# Designing an antibody Fv against a bacterial mRNA interferase

Target, a bacterial mRNA interferase: MTHGEIWTIDFGQPVGSLPSKIRPVVVMQNDLLGIKDLNTVVVIPFTSNLDRADFEPNILIEKEETGLSKDSVAVIHLIGAVNKFCLEKKVSRLSEENYQKLVEAVVKLVANE

Starting Fv, with its heavy chain (HC) and light chain (LC) each numbered sequentially: VH: QVQLVQSGAEVKKPGSSVKVSCKASGGIISDGGLSWVRQAPGQGLEWMGWINRDAEILNYAQKFQGRVIITADESSNTAYMELNSLKSEDTAVYYCAKREIEEVESDDDFDYQEKVIWGQGTMVTVSS VL: DIVLTQTPLSLPVSLGDQASISCRSSQSLVDLFGGSYLHWYLQKPGQSPKLLIYKISNRASGVPDRFSGSGSGTDFTLKISRVEAEDLGVYFCSQDDPNRRITFGAGTKLELK

Predicted structure:
């Protein structure tokens, strides 16, 4: 699995407000780093609840760009690591342009500027 | 709809190996996870290992580590389980089982249902 | 490995009875980064196992609503509100966490008195 790939993933049972259930995610991990060989992978989940786009820095991406069945929002503040065995099925890959938008959103989330 | 068809019954001698095949139709063998599970006569289910080829994940039960080889061949849409150094205790029905995740219509968010498709089973008899 | 302990191992019933089968795991199935789920299978004589309940409480396609699953943590229950002849067979619980190795309970044989 490599950056920008979209997968169906099984987050498992809900724990508070953390991501849960089966849902699509995008792999948000630099392919050139040695951490790619570890048993975890960093992902951002999607939701088709488009109201979530109102929360900066979340990004709405149309279904034609994600290959998903619905327009959806990348929920940036729910970026996190998952075990690789939670990945089920590869759906698609984002364009480098859309991936770069997600990178910029993650920087906005964490840079405190 | 995904279906799994396994190779036929085999009779083997102790110390030999067996390779059971599991061919998918109506789906892709390398998409998602596939397990091999065995059941000795009159006994319960025993998981042997799991493969998700596209995710590059392969995991074996500790009991079978070093004796079992699980592979998947995308060109033939077939998974294989090879068990080496057979013993009489390895007499069992061997199943492949594939997890399928299907999106379902929902007014709310993305929603999915799960299925597990089982092959018909392959009887392997180990006798001297 | 996670050990699943089923009780009872044999459950004699009359048609129309309520039946209840317990499965206890040796450790909690909850995980922050993706977890195990508890599933139930039915195996009728001469057949492959079939998924009955997945992720504790979700009925698989075509499973009648007389079947229900519940539980959390280490304690899980399958209930049949009114046993019918087609329900006879061996019931297995299972957890499907590949990194924690998939395991099955020993089975509960549901049979006529």
């Amino acid at each position: 699995m490599t950056h920008g790939e979209i997968w169906t993933i099984d987050f498992g049972q809900p724990v508070g407000s953390l991501p849960s259930k089966i849902r699509p995610v995008v792999v948000m991990q630099n392919d050139l780093l040695g951490i790619k060989d570890l048993n975890t992978v960093v992902v951002i989940p999607f939701t088709s609840n488009l109201d979530r786009a109102d929360f900066e820095p979340n990004i709405l991406i149309e279904k034609e760009e994600t290959g998903l069945s619905k327009d959806s929002v990348a929920v940036i503040h729910l970026i996190g690591a998952v075990n690789k065995f939670c990945l089920e099925k590869k759906v698609s890959r984002l364009s480098e342009e859309n991936y770069q938008k997600l990178v910029e959103a993650v920087v906005k989330l964490v840079a405190n500027e | 709809q995904v279906q799994l068809v396994q190779s036929g019954a085999e009779v083997k001698k102790p110390g030999s190996s067996v390779k059971v095949s599991c061919k998918a139709s109506g789906g892709i063998i390398s998409d998602g996870g596939l397990s091999w599970v065995r059941q000795a006569p009159g006994q319960g289910l025993e998981w042997m290992g799991w493969i998700n080829r596209d995710a590059e994940i392969l995991n074996y039960a500790q009991k079978f580590q070093g004796r079992v080889i699980i592979t998947a061949d995308e060109s033939s849409n077939t998974a294989y389980m090879e068990l080496n150094s057979l013993k009489s205790e390895d007499t069992a029905v061997y199943y492949c089982a594939k997890r399928e995740i299907e999106e379902v219509e929902s007014d709310d968010d993305f929603d999915y249902q799960e299925k597990v498709i089982w092959g018909q089973g392959t009887m392997v008899t180990v006798s001297s | 490995d996670i050990v699943l302990t089923q009780t009872p191992l044999s459950l004699p019933v009359s048609l129309g009875d309520q039946a209840s089968i317990s499965c206890r795991s040796s450790q909690s199935l909850v995980d922050l980064f993706g977890g195990s789920y508890l599933h139930w299978y039915l195996q009728k004589p001469g057949q492959s196992p079939k998924l009955l309940i997945y992720k504790i409480s979700n009925r698989a396609s075509g499973v009648p609503d007389r079947f229900s699953g519940s539980g959390s943590g280490t304690d899980f229950t399958l209930k049949i509100s009114r046993v019918e002849a087609e329900d006879l067979g061996v019931y297995f619980c299972s957890q499907d966490d590949p990194n924690r190795r998939i395991t099955f309970g020993a089975g509960t044989k549901l049979e006529l008195k």

All structures and binding outcomes here are computed predictions, not measurements.

## Step 1: HC R99K + E103F + Y112K

The binder bearing HC R99K + E103F + Y112K is predicted to stick to the target far worse than the starting design, our first incumbent. In the incumbent, HC R99 forms salt bridges with target D10 and E88, HC E103 hydrogen-bonds to target S69, and HC Y112 rests against target T8 and I22.

The variant cannot be placed reliably on the target, so its contacts are unknown. Chemically, it shortens a cation, removes a hydrogen-bond acceptor and swaps a ring for a charge, all in CDR-H3. Any of these could matter, and none is kept.

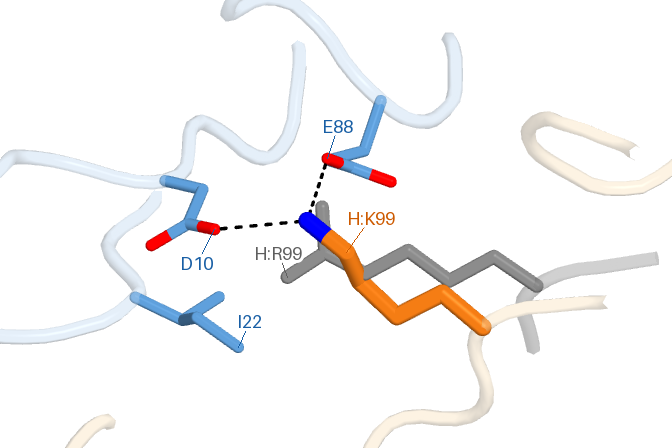
HC R99K near target D10, I22 and E88, with the old side chain gray, the new one orange and target residues blue. Dashes in these pictures mark polar contacts in a single prediction; the text goes by what most predictions agree on, which may be fewer bonds.

## Step 2: HC D109S + LC L32T + F33Y

HC D109S + LC L32T + F33Y appears, in the model, to impair binding. HC D109, in CDR-H3, makes a salt bridge with target R23 and hydrogen bonds with target T47 and S48. Serine retains only hydrogen bonds from its backbone, to target S48 and K70.

In CDR-L1, LC T32 gives up a marginal contact, while LC Y33 settles against target A81. Losing the carboxylate's network is the likeliest cost, though it is not tested alone. The incumbent stays.

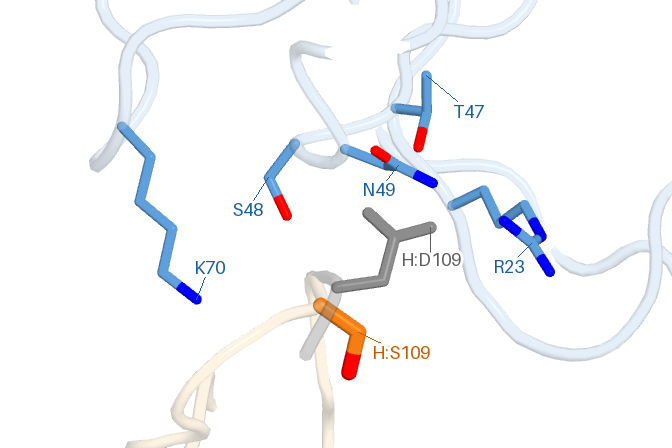
HC D109S beside target R23, T47, S48 and K70.

## Step 3: HC D31E

On this prediction, HC D31E would make binding stronger. The aspartate in CDR-H1 lies against target K89, whereas the glutamate forms a salt bridge with it. The charge is unchanged, so the extra methylene probably helps the carboxylate meet the lysine's amino group. This design becomes the incumbent.

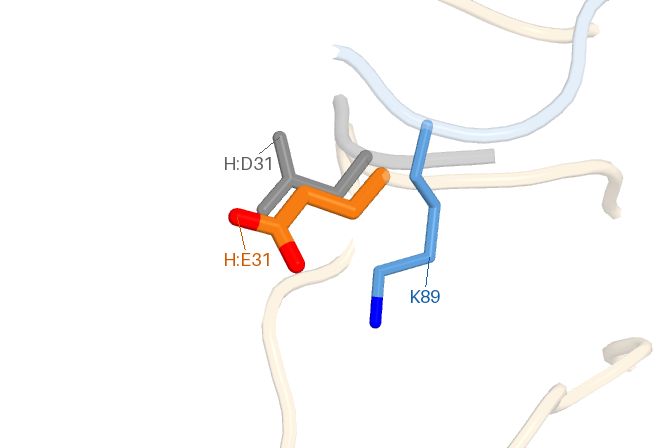
HC D31E beside target K89.

## Step 4: HC A55V + I57T + R99K

HC A55V + I57T + R99K, within the binding region, strongly disfavors predicted binding. In CDR-H2, HC V55 touches target W7 just as alanine does, but HC T57 loses the isoleucine's contact with target K84 and F85. HC K99 pairs with target E88 and no longer with target D10.

Nearby, the hydrogen bonds from HC G32 and N52 to the target backbone at L87 and E88 disappear. This edge of the interface seems to loosen, although no single substitution can be blamed. All three are discarded.

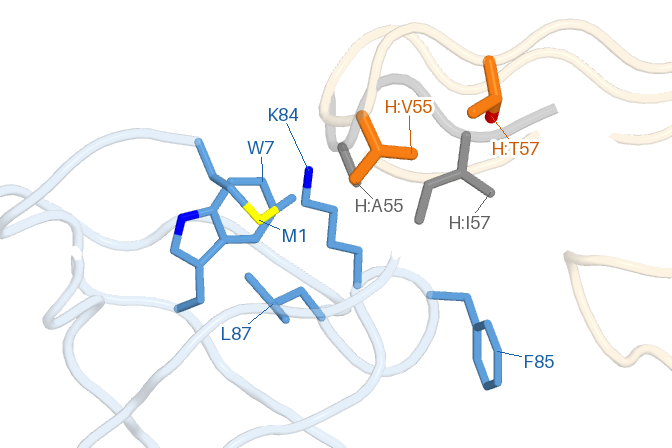
HC A55V + I57T among target W7, K84, F85 and L87.

## Step 5: HC Y112M

The binder bearing HC Y112M is expected to hold the target far less tightly than the incumbent. Methionine still reaches target T8 and I22, but HC E114 loses contact with target I22, and LC Y37 with target G12.

A broad, rigid tyrosine may support the surrounding loops in a way that a flexible chain cannot. Note that touching the same residues does not guarantee an equally good fit. Tyrosine stays.

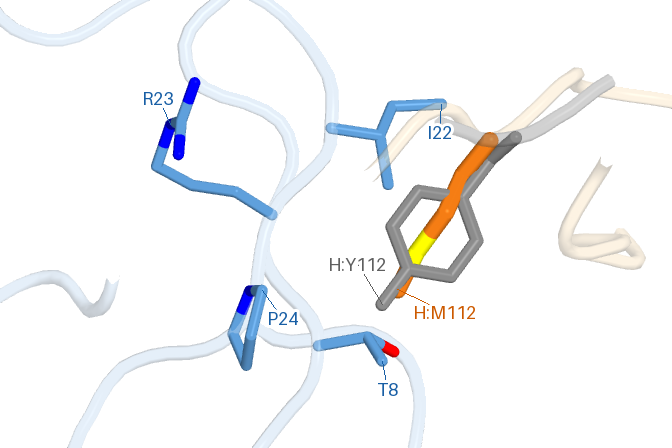
HC Y112M against target T8, I22, R23 and P24.

## Step 6: HC D54E + D109R + F110L

HC D54E + D109R + F110L appears to impair modelled binding severely. In the incumbent, HC D54 only grazes target W7, HC D109 pairs with target R23, and HC F110 nestles among target P24, T47, S48, L68, K70 and S72.

No dependable complex emerges, so we can only reason from chemistry. Arginine would put a positive charge beside target R23, and leucine would fill less of the phenylalanine's space. The incumbent is unchanged.

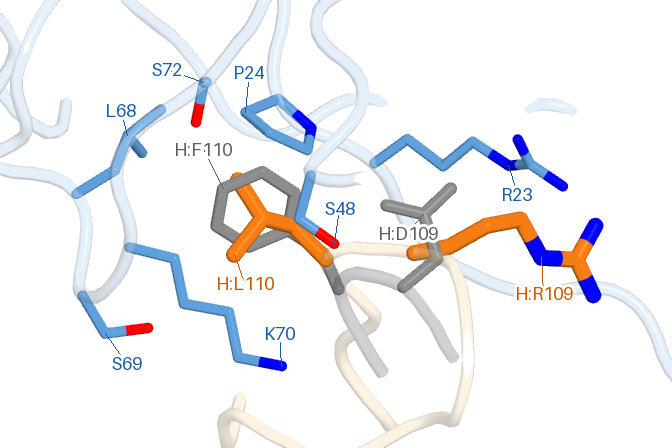
HC D109R + F110L near target R23, P24, S48, L68, K70 and S72.

## Step 7: HC Y112F + LC S36E + K55G

On this prediction, HC Y112F + LC S36E + K55G would weaken binding. HC F112 keeps the contacts with target T8 and I22 and adds target R23. LC E36, like the serine, bonds to target Q13 through its backbone.

In CDR-L2, LC G55 gives up the lysine's salt bridge with target D10, and LC Y37 shifts its hydrogen bonding from the backbone of target G12 and Q13 to that of D10. The lost charge pair is a plausible cause, but the missing tyrosine hydroxyl may also count. Nothing is carried forward.

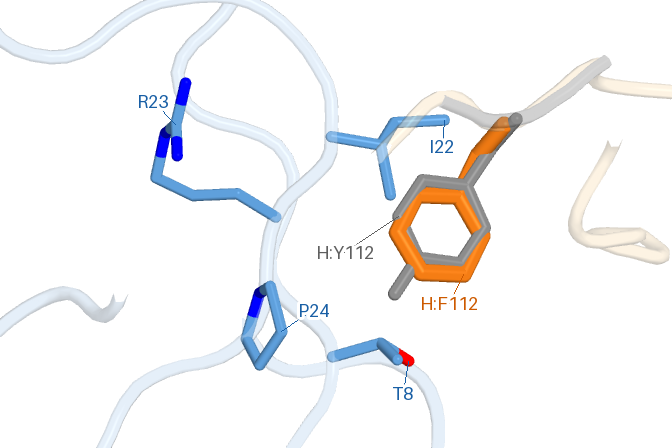
HC Y112F against target T8, I22, R23 and P24.

## Step 8: HC G32H + I57T + LC F33N

HC G32H + I57T + LC F33N, within the binding region, favors predicted binding. HC H32 preserves the glycine's backbone hydrogen bond with target E88 and adds a ring that lies against target E88 and K89. HC T57 retains contact with target K84 and F85, unlike in step 4. LC N33 lets go of target A81 and N83, which the phenylalanine contacts.

The histidine's added surface is the most natural explanation, but it is not isolated. All three substitutions enter the new incumbent.

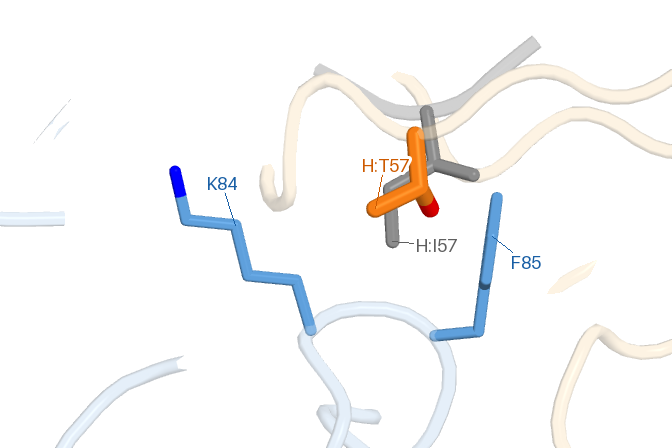
HC I57T beside target K84 and F85.

## Step 9: LC N99D

The binder bearing LC N99D is predicted to stick about as well as the incumbent. In CDR-L3, asparagine and aspartate both lean on target F85. Their shapes are alike, and the new charge finds no partner, which may explain the indifference. Asparagine is retained.

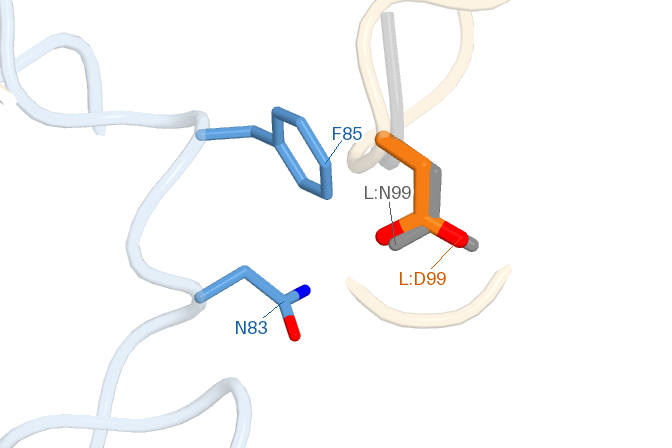
LC N99D near target N83 and F85.

## Step 10: HC R99K + K115N + LC A60V

HC R99K + K115N + LC A60V appears to have little effect on computed binding. HC K99 now reproduces the arginine's salt bridges with both target D10 and E88. HC 115 and LC 60 make no lasting target contact before or after.

Lysine can evidently serve in this setting, so the losses in steps 1 and 4 may owe more to the accompanying substitutions or the earlier background. The incumbent stands.

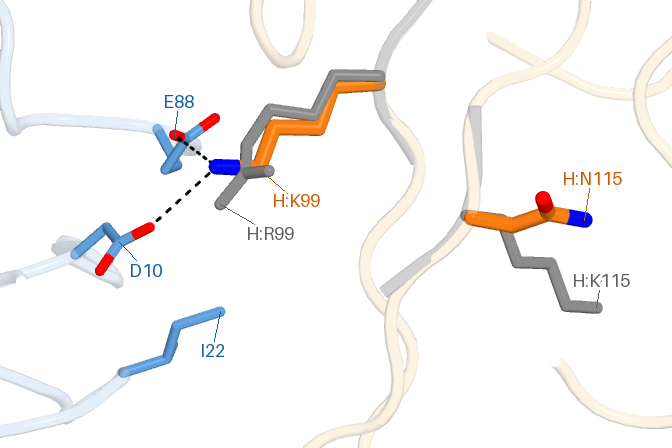
HC R99K, from the variant also carrying HC K115N, near target D10, I22 and E88.

## Step 11: LC D96A

On this prediction, LC D96A would leave binding essentially unchanged. Although the position belongs to CDR-L3, neither side chain engages the target, so removing the charge seems to cost nothing. It is not adopted.

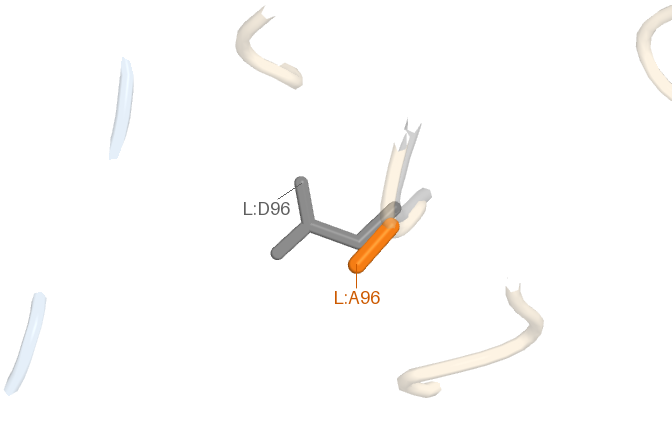
LC D96A, with no target residue close enough to show.

## Step 12: HC T57Y + E103L + LC K55W

HC T57Y + E103L + LC K55W, within the binding region, heavily disfavors modelled binding. HC Y57 touches target F85 but loses K84, and HC W50 also loses target F85. HC L103 cannot make the glutamate's hydrogen bond to target S69. LC W55 trades the salt bridge with target D10 for contact with target I22.

New contacts, including a salt bridge between HC E56 and target K84, do not compensate. Replacing matched polar groups with hydrophobic bulk probably hurts, and the incumbent remains.

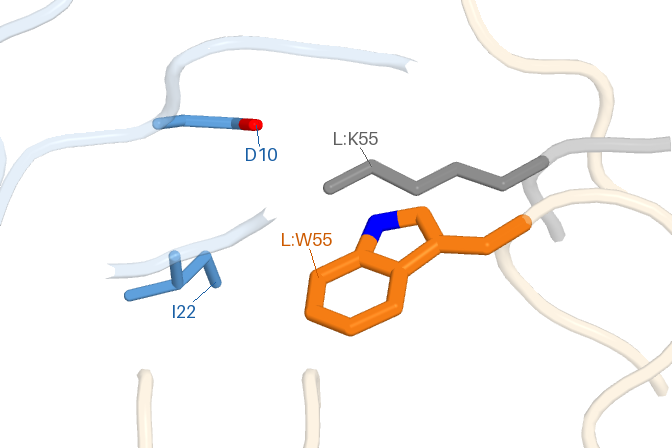
LC K55W near target D10 and I22.

## Step 13: LC G34H + Y37R + P98Y

The binder bearing LC G34H + Y37R + P98Y is expected to bind about as well as the incumbent. LC 34 stays peripheral. LC R37 exchanges the tyrosine's backbone bonds with target G12 and Q13 for a salt bridge with target D10.

LC Y98 reaches further than proline, hydrogen-bonding to the backbone of target D10 and G12 and lying against target F85 and C86. Meanwhile, HC W50 and T57 lose their contacts with target F85. Gains and losses appear to cancel, and the set is not kept.

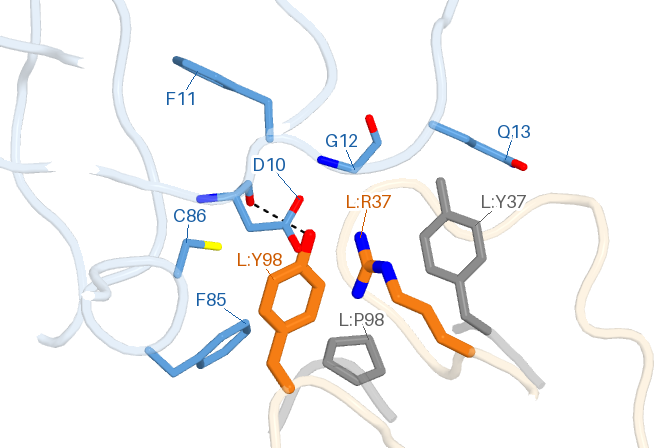
LC Y37R + P98Y near target D10, G12, Q13, F85 and C86, with the old binder laid onto the new pose.

## Step 14: HC A55V + Y112F + LC N99E

HC A55V + Y112F + LC N99E appears to reduce predicted binding. HC V55 touches target L87 as well as W7, HC F112 still meets target T8 and I22, and LC E99 loses contact with target F85.

The hydrogen bonds from HC H32 and N52 to the backbone of target E88 and L87, respectively, vanish. Step 4 shows a similar loss and shares HC A55V, hinting that valine displaces this edge. HC Y112F also recurs in a weaker design, so the cause stays open. None is adopted.

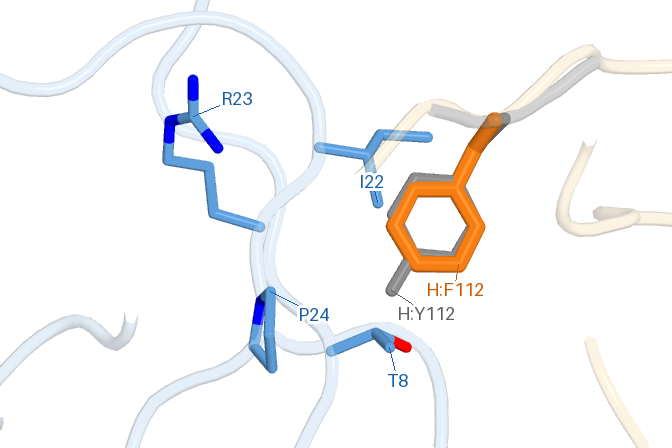
HC Y112F against target T8, I22, R23 and P24.

## Step 15: HC Q113E

On this prediction, HC Q113E would make no real difference to binding. Neither residue at this CDR-H3 position contacts the target consistently, so the added charge presumably has little to act on. Glutamine stays.

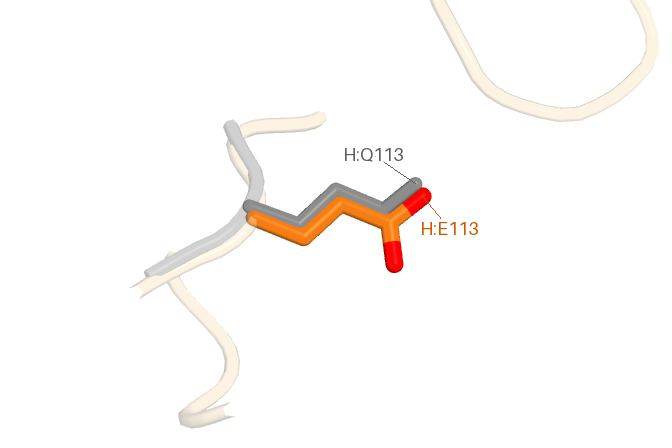
HC Q113E, with no target residue near enough to draw.

## Step 16: LC L38F

LC L38F, within CDR-L1, has a neutral influence on computed binding. Both leucine and phenylalanine stay clear of the target, and the larger ring adds no interface. The incumbent is retained.

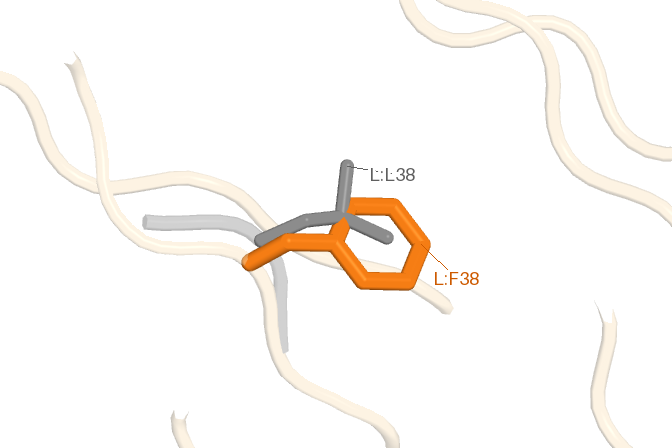
LC L38F, with no target residue within drawing range.

## Step 17: HC F110N

The binder bearing HC F110N is predicted to stick less well than the incumbent. Of the phenylalanine's contacts with target P24, T47, S48, L68, K70 and S72, asparagine keeps only P24, while gaining a backbone hydrogen bond to target R23. The backbone bonds from HC D108 to target S48 and HC D109 to target K70 also break.

The ring probably both fills this hollow and steadies its neighbors, which a small polar side chain cannot do. Phenylalanine stays.

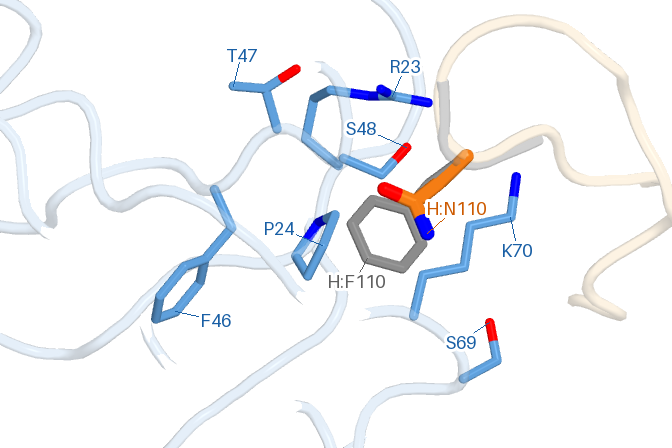
HC F110N among target R23, P24, T47, S48 and K70.

## The resulting design and what the target wants

The best design is the incumbent from step 8, carrying HC D31E + G32H + I57T + LC F33N. It is predicted to bind better than the start, with a confidently modelled interface.

Its sequence: VH: QVQLVQSGAEVKKPGSSVKVSCKASGGIISEHGLSWVRQAPGQGLEWMGWINRDAETLNYAQKFQGRVIITADESSNTAYMELNSLKSEDTAVYYCAKREIEEVESDDDFDYQEKVIWGQGTMVTVSS VL: DIVLTQTPLSLPVSLGDQASISCRSSQSLVDLNGGSYLHWYLQKPGQSPKLLIYKISNRASGVPDRFSGSGSGTDFTLKISRVEAEDLGVYFCSQDDPNRRITFGAGTKLELK

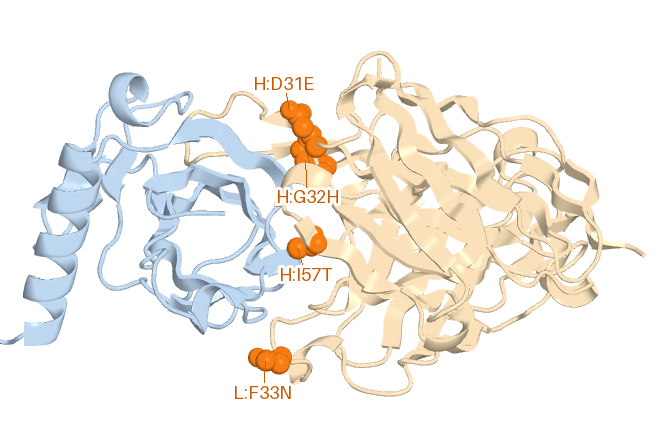
The whole final complex, with the target pale blue, the binder pale orange and the side chains that differ from the start as orange spheres.

The predictions favor a CDR-H3 anchored by large rings: phenylalanine at HC 110, between target P24 and L68, and tyrosine at HC 112, against target T8 and I22. Single substitutions support both choices.

They also favor complementary charges. Glutamate suits HC 31, opposite target K89. Evidence from combined substitutions points to aspartate at HC 109 for target R23, arginine or lysine at HC 99 for target D10 and E88, and lysine at LC 55 for target D10. HC E103 supplies a polar partner for target S69.

Along target L87 to K89, the favored design keeps the backbone hydrogen bonds made by HC H32 and N52, with a small alanine at HC 55 and threonine at HC 57 beside target F85.

The predictions argue against replacing the anchoring rings with flexible or small polar side chains, placing a cation opposite target R23, or trading polar pairs for hydrophobic bulk. Substitutions that never reach the target offer no predicted gain on their own.